Scientist: The target is a Dabb family protein, with this sequence: MFHHIMRFSLQDGLTVAERDEVCRQIRSLVDLPMVISSSVCQDLGNPANGFSHTAIVLFEGSADYLSYLTDPDHAVIIDFVIPRWKKAMFCDASDEFDPTLYDRIRKTISEMASTPKIIEHIAAITA

The starting minibinder has this sequence: GFITSPSGRRRLPARDLTKEELIEKIKEAIEEVGDDEEIAIFADEDPETDTWDLYTFIRKKERRR

Backbone model:
């Protein structure tokens, strides 16, 4: 079981339609064949941390997550979603306890189909 | 074209459009909307290049309760 957990806030000035569409697009990640579930909920952590939402994308294992990272449909979804995030924190967890997994994830992220602009924005907003 | 999934269909992102190309792509997208469907359209301007990226989502209307 691999848990891809994201706490985030949205850019100032988004319309209600944009905020709703960001959430709909994150939930639509469940349509990808390697995704077990995708949810977006209110973040109930300390308000001082500045997050409004928590998304959880669930995979059977780390191999499914690595496949997801390079999936073209994933790239299309995050092209819309990521620019609308203001601040983010990622918390990935695996029950495999594989000591090589962190480095393999970092390498696979460098191979994502997303444009450099999207990759740079992820870095800029990450806590 | 469109990517179709259980959550609806989305046009492949159209990137680096001029204003004229943007208008044409929006018109094409609206013409593809069926009677029981809705469309959401988002256009992001890149001020450095004076170009636009276009995102289009078509899905069935939700029933009222």
């Amino acid at each position: 079981m691999f848990h891809h957990i994201m706490r985030f806030s949205l850019q100032d000035g988004l319309t209600v339609a944009e905020r709703d569409e960001v959430c709909r697009q994150i939930r639509s990640l469940v349509d990808l064949p390697m995704v077990i579930s995708s949810s977006v909920c209110q973040d109930l952590g300390n308000p001082a941390n500045g997050f409004s939402h928590t998304a959880i994308v669930l995979f059977e294992g780390s191999a499914d997550y690595l496949s997801y990272l390079t999936d073209p449909d994933h790239a299309v979804i995050i092209d819309f979603v990521i620019p609308r995030w203001k601040k983010a924190m990622f918390c990935d967890a695996s029950d495999e306890f594989d000591p090589t997994l962190y480095d393999r994830i970092r390498k696979t992220i460098s191979e994502m189909a997303s444009t450099p602009k999207i990759i740079e924005h992820i870095a800029a907003i990450t806590a | 074209g469109f990517i179709t999934s259980p959550s609806g269909r989305r046009r492949l992102p159209a990137r680096d459009l001029t204003k004229e190309e943007l208008i044409e792509k929006i018109k094409e997208a609206i013409e593809e909307v069926g009677d029981d469907e809705e469309i959401a359209i988002f256009a992001d301007e890149d001020p450095e290049t004076d170009t636009w990226d276009l995102y289009t989502f078509i899905r069935k209307k939700e029933r009222r309760r």

Colleague: Every structure we discuss, and every gain, loss or neutral effect, is computed rather than measured.

Scientist: True or false: the swap R59W is predicted to boost the binder's affinity for the target.

Colleague: False; predicted affinity goes down. Arg59, on the binder's fourth strand, forms a salt bridge with target Glu21 and lies against target Arg24, despite their like charges. Tryptophan cannot supply that bridge, which may explain the loss, but this design has no reliable pose to inspect. The starting sequence remains the parent, the best design so far.

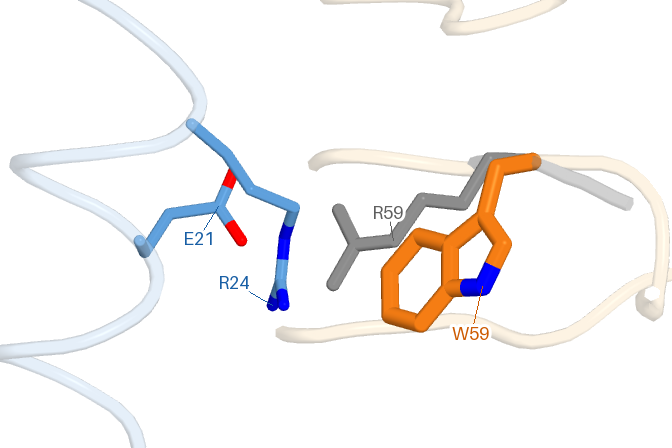
R59W beside target Glu21 and Arg24, with the old side chain gray, the new one orange and target residues blue. Dashes in these pictures mark polar contacts in a single prediction; a bond that most other predictions lack is treated as absent in the text.

Scientist: Rate F42V, D44G and F57Y together: helps, hurts, or neutral?

Colleague: Hurts, and the predicted loss is large. On the parent's third strand, Phe42 contacts target Ala17, Glu18, Glu21 and Phe80, while Asp44 pairs with target Arg84. On its fourth, Phe57 meets target Glu21, Gln25 and Phe80. The swaps shrink a hydrophobic side chain, remove a charge and add a hydroxyl. The variant cannot be placed with confidence, and no single swap can be blamed. The parent stays.

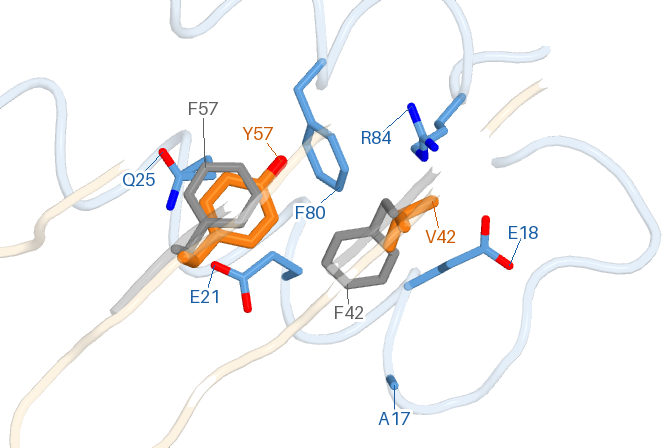
F57Y and F42V laid onto the parent's pose, with target Ala17, Glu18, Glu21, Gln25, Phe80 and Arg84.

Scientist: If P6K were adopted, would it be worth keeping for binding purposes?

Colleague: Not especially; predicted binding barely changes. Pro6, in a binder loop, rests against target Asp31, whereas lysine only grazes it and forms no salt bridge. Binder Ser7 loses its contact with target Ser28, and binder Tyr55 its hydrogen bond to the backbone of target Asp79, at no evident net cost. The swap is not kept.

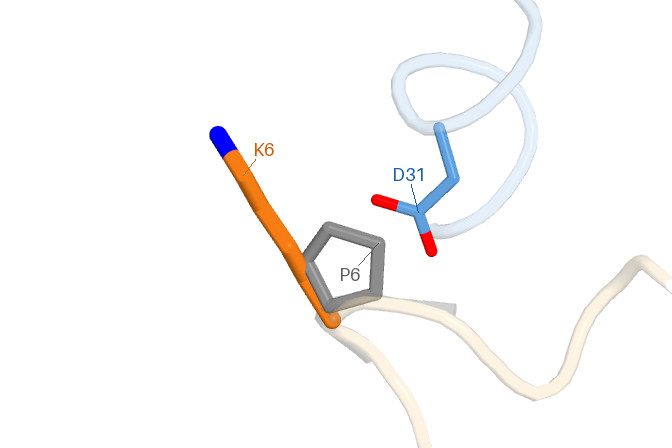
P6K beside target Asp31.

Scientist: How is the thermodynamic favourability of binding affected by P6H, S7N and Y55F together?

Colleague: It is predicted to go up. In the binder's loop, His6 hydrogen-bonds to target Asp73, replacing proline's contact with target Asp31. Binder Asn7 still hydrogen-bonds to Asp31 and now rests against it, but lacks serine's backbone bond to it and contact with target Ser28. On the binder's fourth strand, Phe55 stays against target Asp79 and Phe80, giving up tyrosine's bond to the Asp79 backbone.

Nearby, binder Arg9 gains contact with target Ser28 and a salt bridge to Asp31, binder Arg11 replaces Arg10 in bonding to target Gln25, and binder Ser5 leaves Asp31. The credit belongs to the set, and all three swaps enter the new parent.

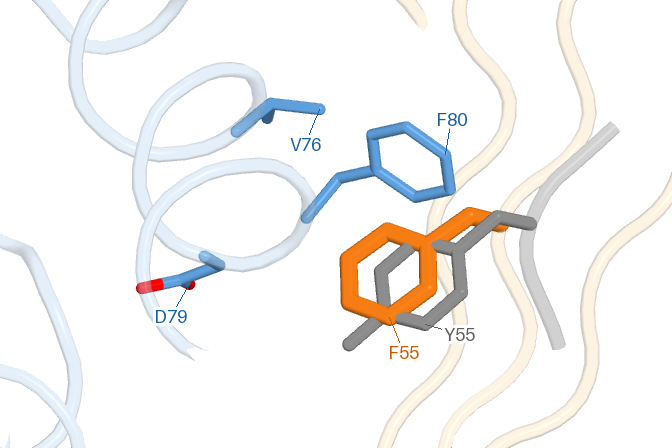
Y55F beside target Val76, Asp79 and Phe80.

Scientist: Is the R15Y variant predicted to bind the target more strongly?

Colleague: Yes, it is expected to bind more strongly. In the parent, loop residue Arg15 makes a salt bridge with target Asp79 and touches target Thr115. Tyrosine both hydrogen-bonds to Asp79 and lies against it. A ring with a polar tip may suit this spot better than a flexible, charged chain. Tyr15 is carried forward.

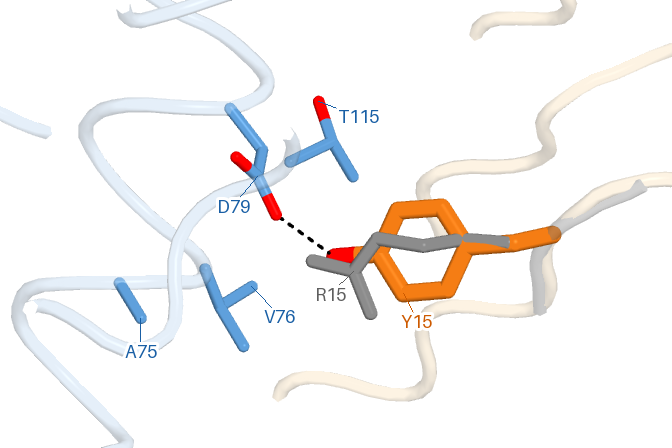
R15Y among target Ala75, Val76, Asp79 and Thr115.

Scientist: True or false: on this new parent, R59W would boost predicted affinity.

Colleague: False; computed affinity falls. Binder Arg59 again pairs with target Glu21 and leans on target Arg24, while tryptophan finds no lasting contact. Removing the like-charge neighbour of Arg24 apparently does not repay what is lost. Arg59 stays.

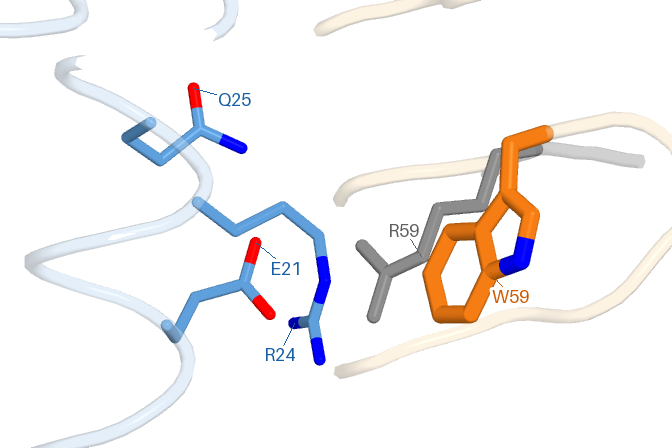
R59W near target Glu21, Arg24 and Gln25.

Scientist: How would you rate P13A: helps, hurts, or neutral?

Colleague: It helps predicted binding. At this position on the binder's second strand, proline and alanine both touch target Val76. Elsewhere, binder Ile3 gains contact with target Pro72, and binder Ser5 with target Asp31. Binder Arg11 leaves Val76 and hydrogen-bonds to the backbone of target Ser28. Proline restricts the backbone and lacks an amide hydrogen, so alanine may let the strand settle better. This design becomes the parent.

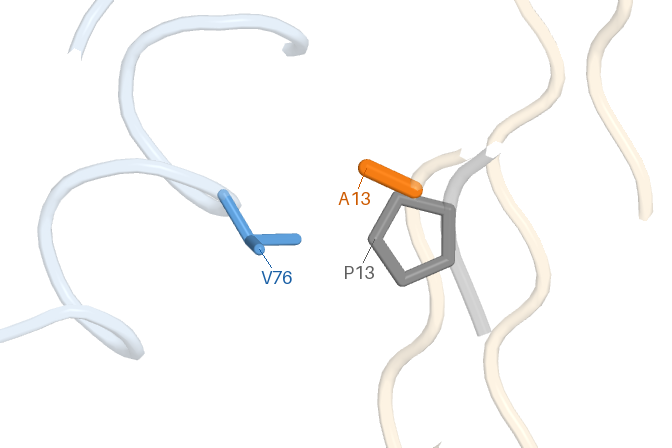
P13A beside target Val76.

Scientist: Would N7S be worth keeping for binding purposes?

Colleague: Not especially; modelled binding is about level. Asparagine and serine at this binder loop position both hydrogen-bond to target Asp31, so either small polar side chain seems to serve. The parent keeps Asn7.

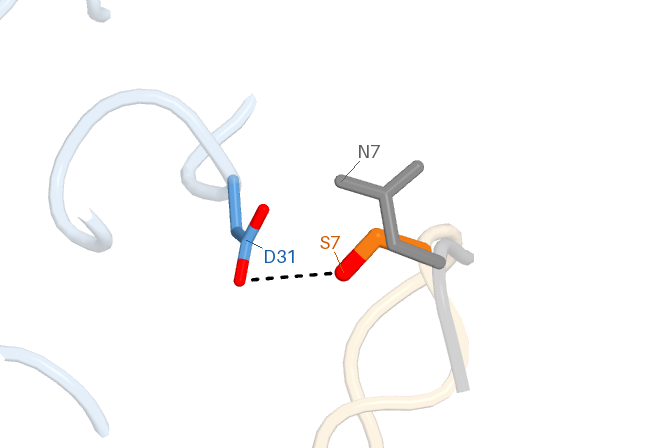
N7S beside target Asp31.

Scientist: What does E24Q do to the thermodynamic favourability of binding?

Colleague: It is essentially unaffected in the prediction. Glu24 is on the binder's first helix and makes no sustained contact with the target. Neither does glutamine, which probably explains why removing the charge matters so little. The parent is unchanged.

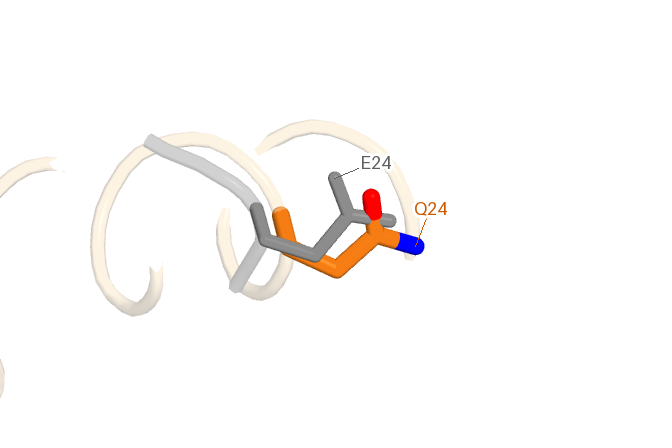
E24Q on the binder, with no target residue close enough to be drawn.

Scientist: Is the H6P variant predicted to bind more strongly?

Colleague: No, it appears comparable. In the current parent, loop residue His6 only brushes target Asp31, and its earlier bond to target Asp73 is absent. Proline sits more fully against Asp31, without a clear benefit. His6 stays, though this parent does not seem to depend on it.

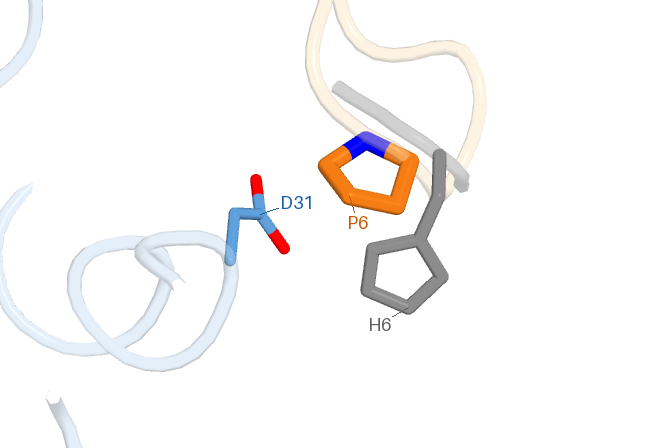
H6P beside target Asp31.

Scientist: True or false: N7S, F42Y and R59W together would raise predicted affinity.

Colleague: False; predicted affinity drops. Binder Ser7 preserves the hydrogen bond to target Asp31. Binder Tyr42 keeps phenylalanine's contacts with target Glu18, Glu21 and Phe80, and adds a hydrogen bond to Glu21. Binder Trp59, however, loses arginine's contacts, and binder Arg11 trades its backbone bond at target Ser28 for contact with target Val76. R59W is the likeliest cause because it hurts alone, but the effect of F42Y is not isolated. None is kept.

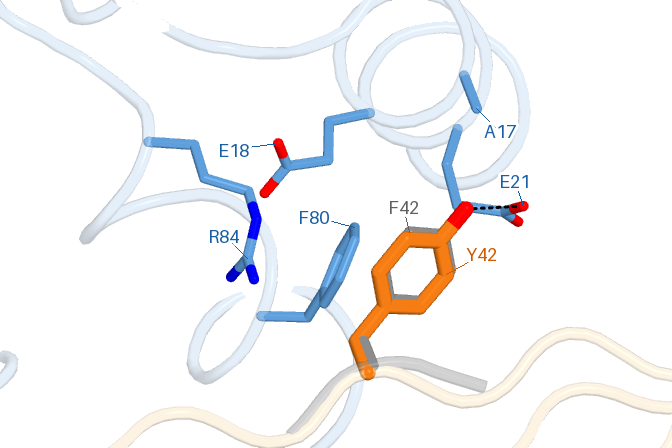
F42Y among target Ala17, Glu18, Glu21, Phe80 and Arg84.

Scientist: Does F42R help, hurt, or come out neutral?

Colleague: It hurts predicted binding severely. The binder's Phe42 lies against target Glu18, Glu21 and Phe80. Those glutamates might seem to invite arginine, but the variant has no trustworthy pose. My inference is that the site favours a ring covering their carbon stems and Phe80, and target Arg84 nearby may also repel a positive charge. Phe42 stays.

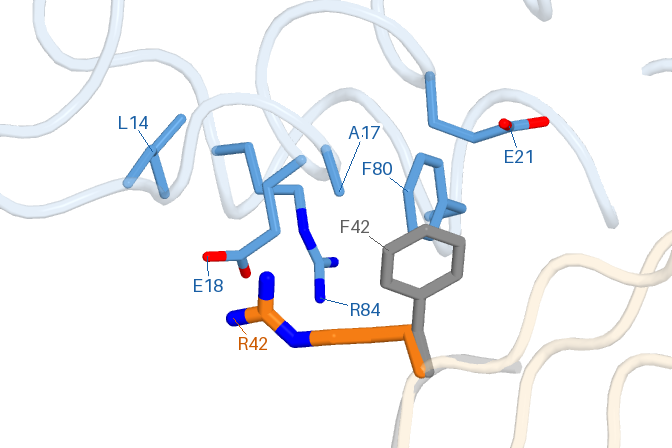
F42R laid onto the parent's pose, with target Leu14, Ala17, Glu18, Glu21, Phe80 and Arg84.

Scientist: If S5N, D53T and F55A were adopted together, would they be worth keeping?

Colleague: No, predicted binding declines sharply. On the binder's first strand, Asn5 loses serine's contact with target Asp31. On its fourth, Thr53 loses aspartate's salt bridge to target Lys117, and Ala55 reaches target Phe80 but no longer Asp79. Binder Arg11 also loses interactions with target Ser28, Asp31 and Asp73 while gaining Val76, and binder Asp44 comes near the like-charged target Glu18. Both packing and charge pairing suffer, so the blame cannot be assigned. The parent stands.

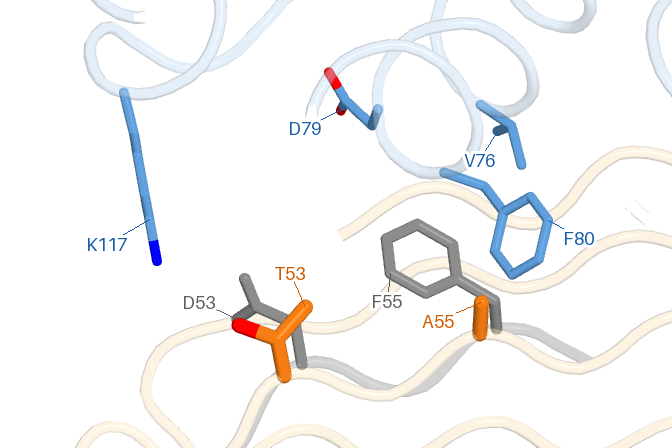
F55A and D53T with target Val76, Asp79, Phe80 and Lys117.

Scientist: How does F57Q affect the thermodynamic favourability of binding?

Colleague: The computed favourability goes down a long way. Phe57, on the binder's fourth strand, spans target Glu21, Gln25 and Phe80. Glutamine offers only hydrogen bonding to Gln25, which apparently cannot replace the ring's broad surface. Binder Ile3 also lifts off target Pro72 and Asp73, and binder Ser5 off target Asp31. Phe57 is retained.

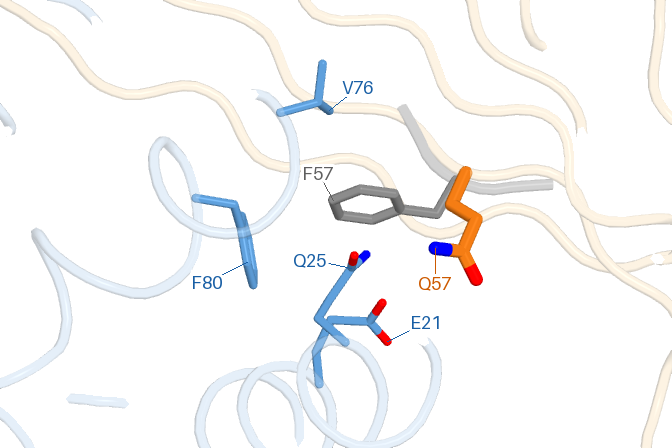
F57Q among target Glu21, Gln25, Val76 and Phe80.

Scientist: Is the F55I design expected to bind more strongly?

Colleague: No, it is predicted to bind far more weakly. Isoleucine touches target Asp79 and Phe80, as the binder's Phe55 does, so those contacts alone don't explain it. Farther away, binder Ile3 and Ser5 lose their target contacts, while binder His6 meets target Leu32 and binder Arg11 meets target Val76. A branched side chain in place of a flat ring may seat the sheet differently. The swap is dropped.

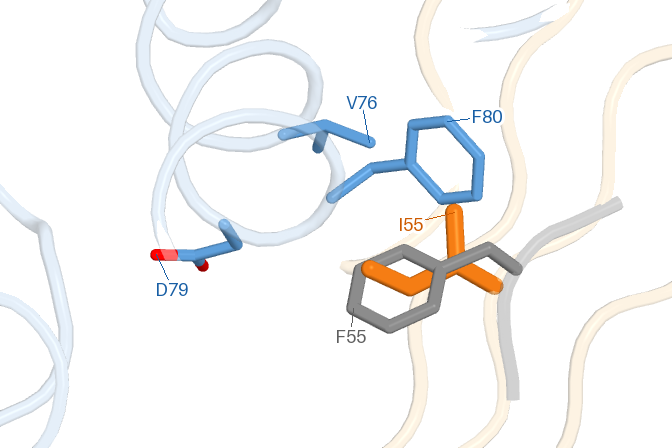
F55I beside target Val76, Asp79 and Phe80.

Scientist: True or false: F55H would boost modelled affinity.

Colleague: False; modelled affinity goes down, though less than with isoleucine. Histidine keeps the contact with target Phe80 but loses Asp79, and binder Asp44 approaches the like charge of target Glu18. A smaller, more polar ring may be only a partial substitute for phenylalanine. The parent keeps Phe55.

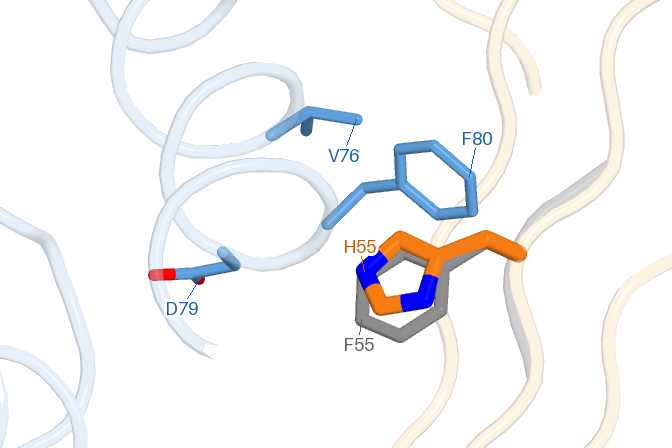
F55H beside target Val76, Asp79 and Phe80.

Scientist: Rate R59W alone on the parent that carries Ala13: helps, hurts, or neutral?

Colleague: Hurts, according to the prediction. Here tryptophan does rest against target Arg24, but arginine's salt bridge to target Glu21 is gone. So are the bridge from binder Asp53 to target Lys117 and the bond from binder Arg11 to the backbone of target Ser28. Touching Arg24 seems insufficient, and Arg59 remains.

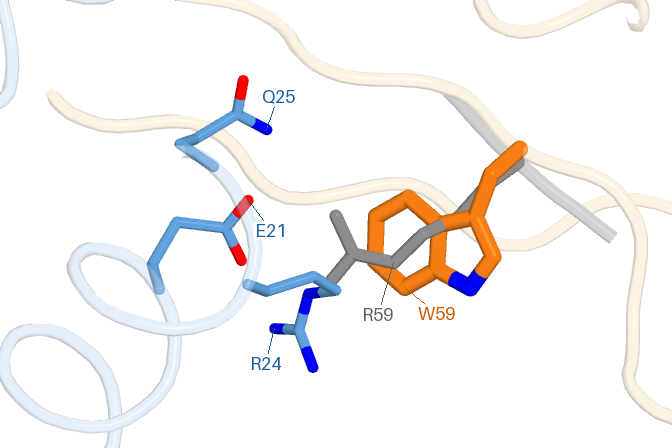
R59W with target Glu21, Arg24 and Gln25.

Scientist: If F55M were adopted, would it be worth keeping for binding?

Colleague: No, expected binding declines steeply. Methionine still meets target Asp79 and Phe80, but a flexible chain may support the interface less well than a rigid ring. Binder Ile3, His6 and Asn7 gain contacts with target Val76, Pro33 and Asp31, respectively. Meanwhile binder Ser5 leaves Asp31, and binder Arg11 loses its bridge to Asp31 and its bond to the target's Ser28 backbone. Phe55 stays.

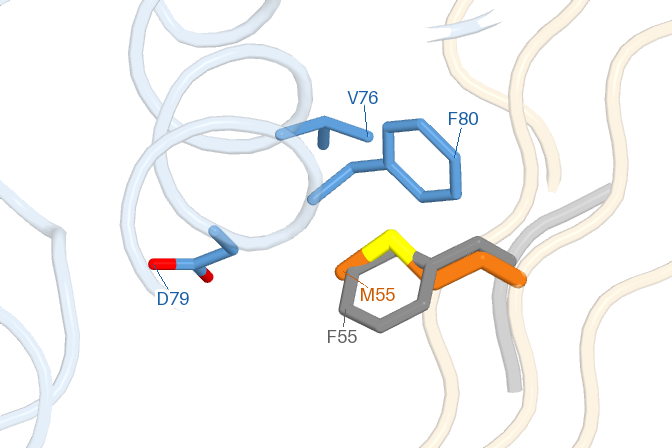
F55M beside target Val76, Asp79 and Phe80.

Scientist: How is the thermodynamic favourability of binding affected by R59K?

Colleague: It is predicted to go down. Lysine keeps a positive charge near target Arg24, yet loses both the packing against it and the salt bridge to target Glu21. Binder Arg11 also gives up interactions with target Ser28, Asp31 and Asp73. Arginine's reach and flat guanidinium group probably matter at position 59, beyond charge alone. The parent is unchanged.

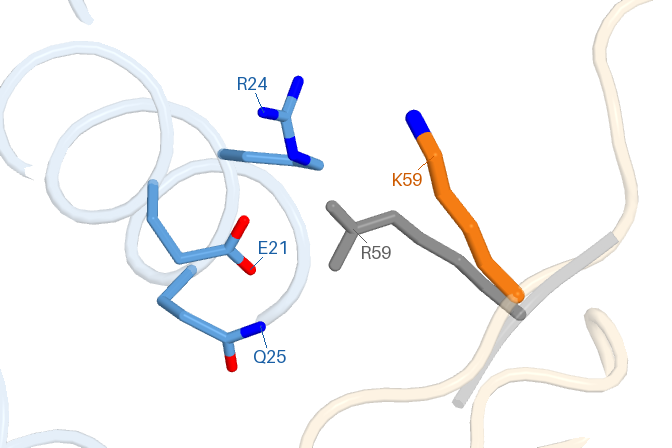
R59K near target Glu21, Arg24 and Gln25.

Scientist: Which design is best overall?

Colleague: The one carrying P6H, S7N, P13A, R15Y and Y55F. It is predicted to bind far better than the start, with a confidently modelled interface. Its sequence is: GFITSHNGRRRLAAYDLTKEELIEKIKEAIEEVGDDEEIAIFADEDPETDTWDLFTFIRKKERRR

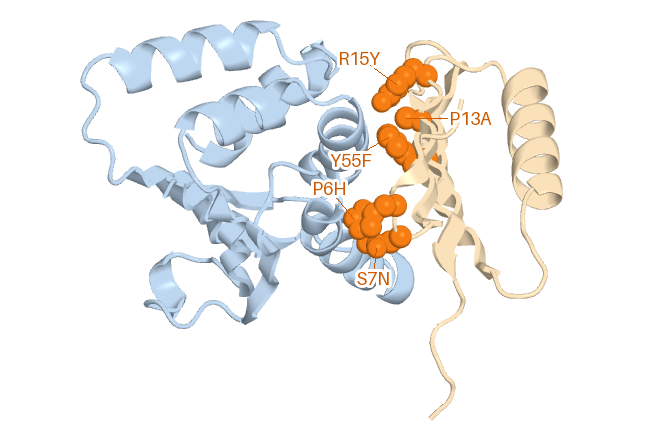
The whole final complex, with the target pale blue, the binder pale orange and side chains that differ from the start as orange spheres.

Scientist: So what does this target want from a binder?

Colleague: The predictions favour aromatic rings at binder positions 42, 55 and 57, gathered around target Phe80. Phenylalanine serves at each. Arginine at 42, glutamine at 57, and isoleucine or methionine at 55 are very costly, and histidine at 55 is also a loss, so being hydrophobic or being a ring is not enough by itself.

Around that patch, they favour binder Arg59, rather than lysine or tryptophan, facing target Glu21. They prefer tyrosine to arginine at binder position 15, against target Asp79, and alanine to proline at binder position 13, over target Val76. The final model also pairs binder Asp44 and Asp53 with target Arg84 and Lys117, and sets binder Arg9 and Arg11 against target Ser28 and Asp31, though no swap tests these individually.

Binder positions 6, 7 and 24 tolerate the single swaps tried. The predictions favour leaving variation to places like those, and avoiding swaps that remove the rings around target Phe80 or the arginine that reaches target Glu21.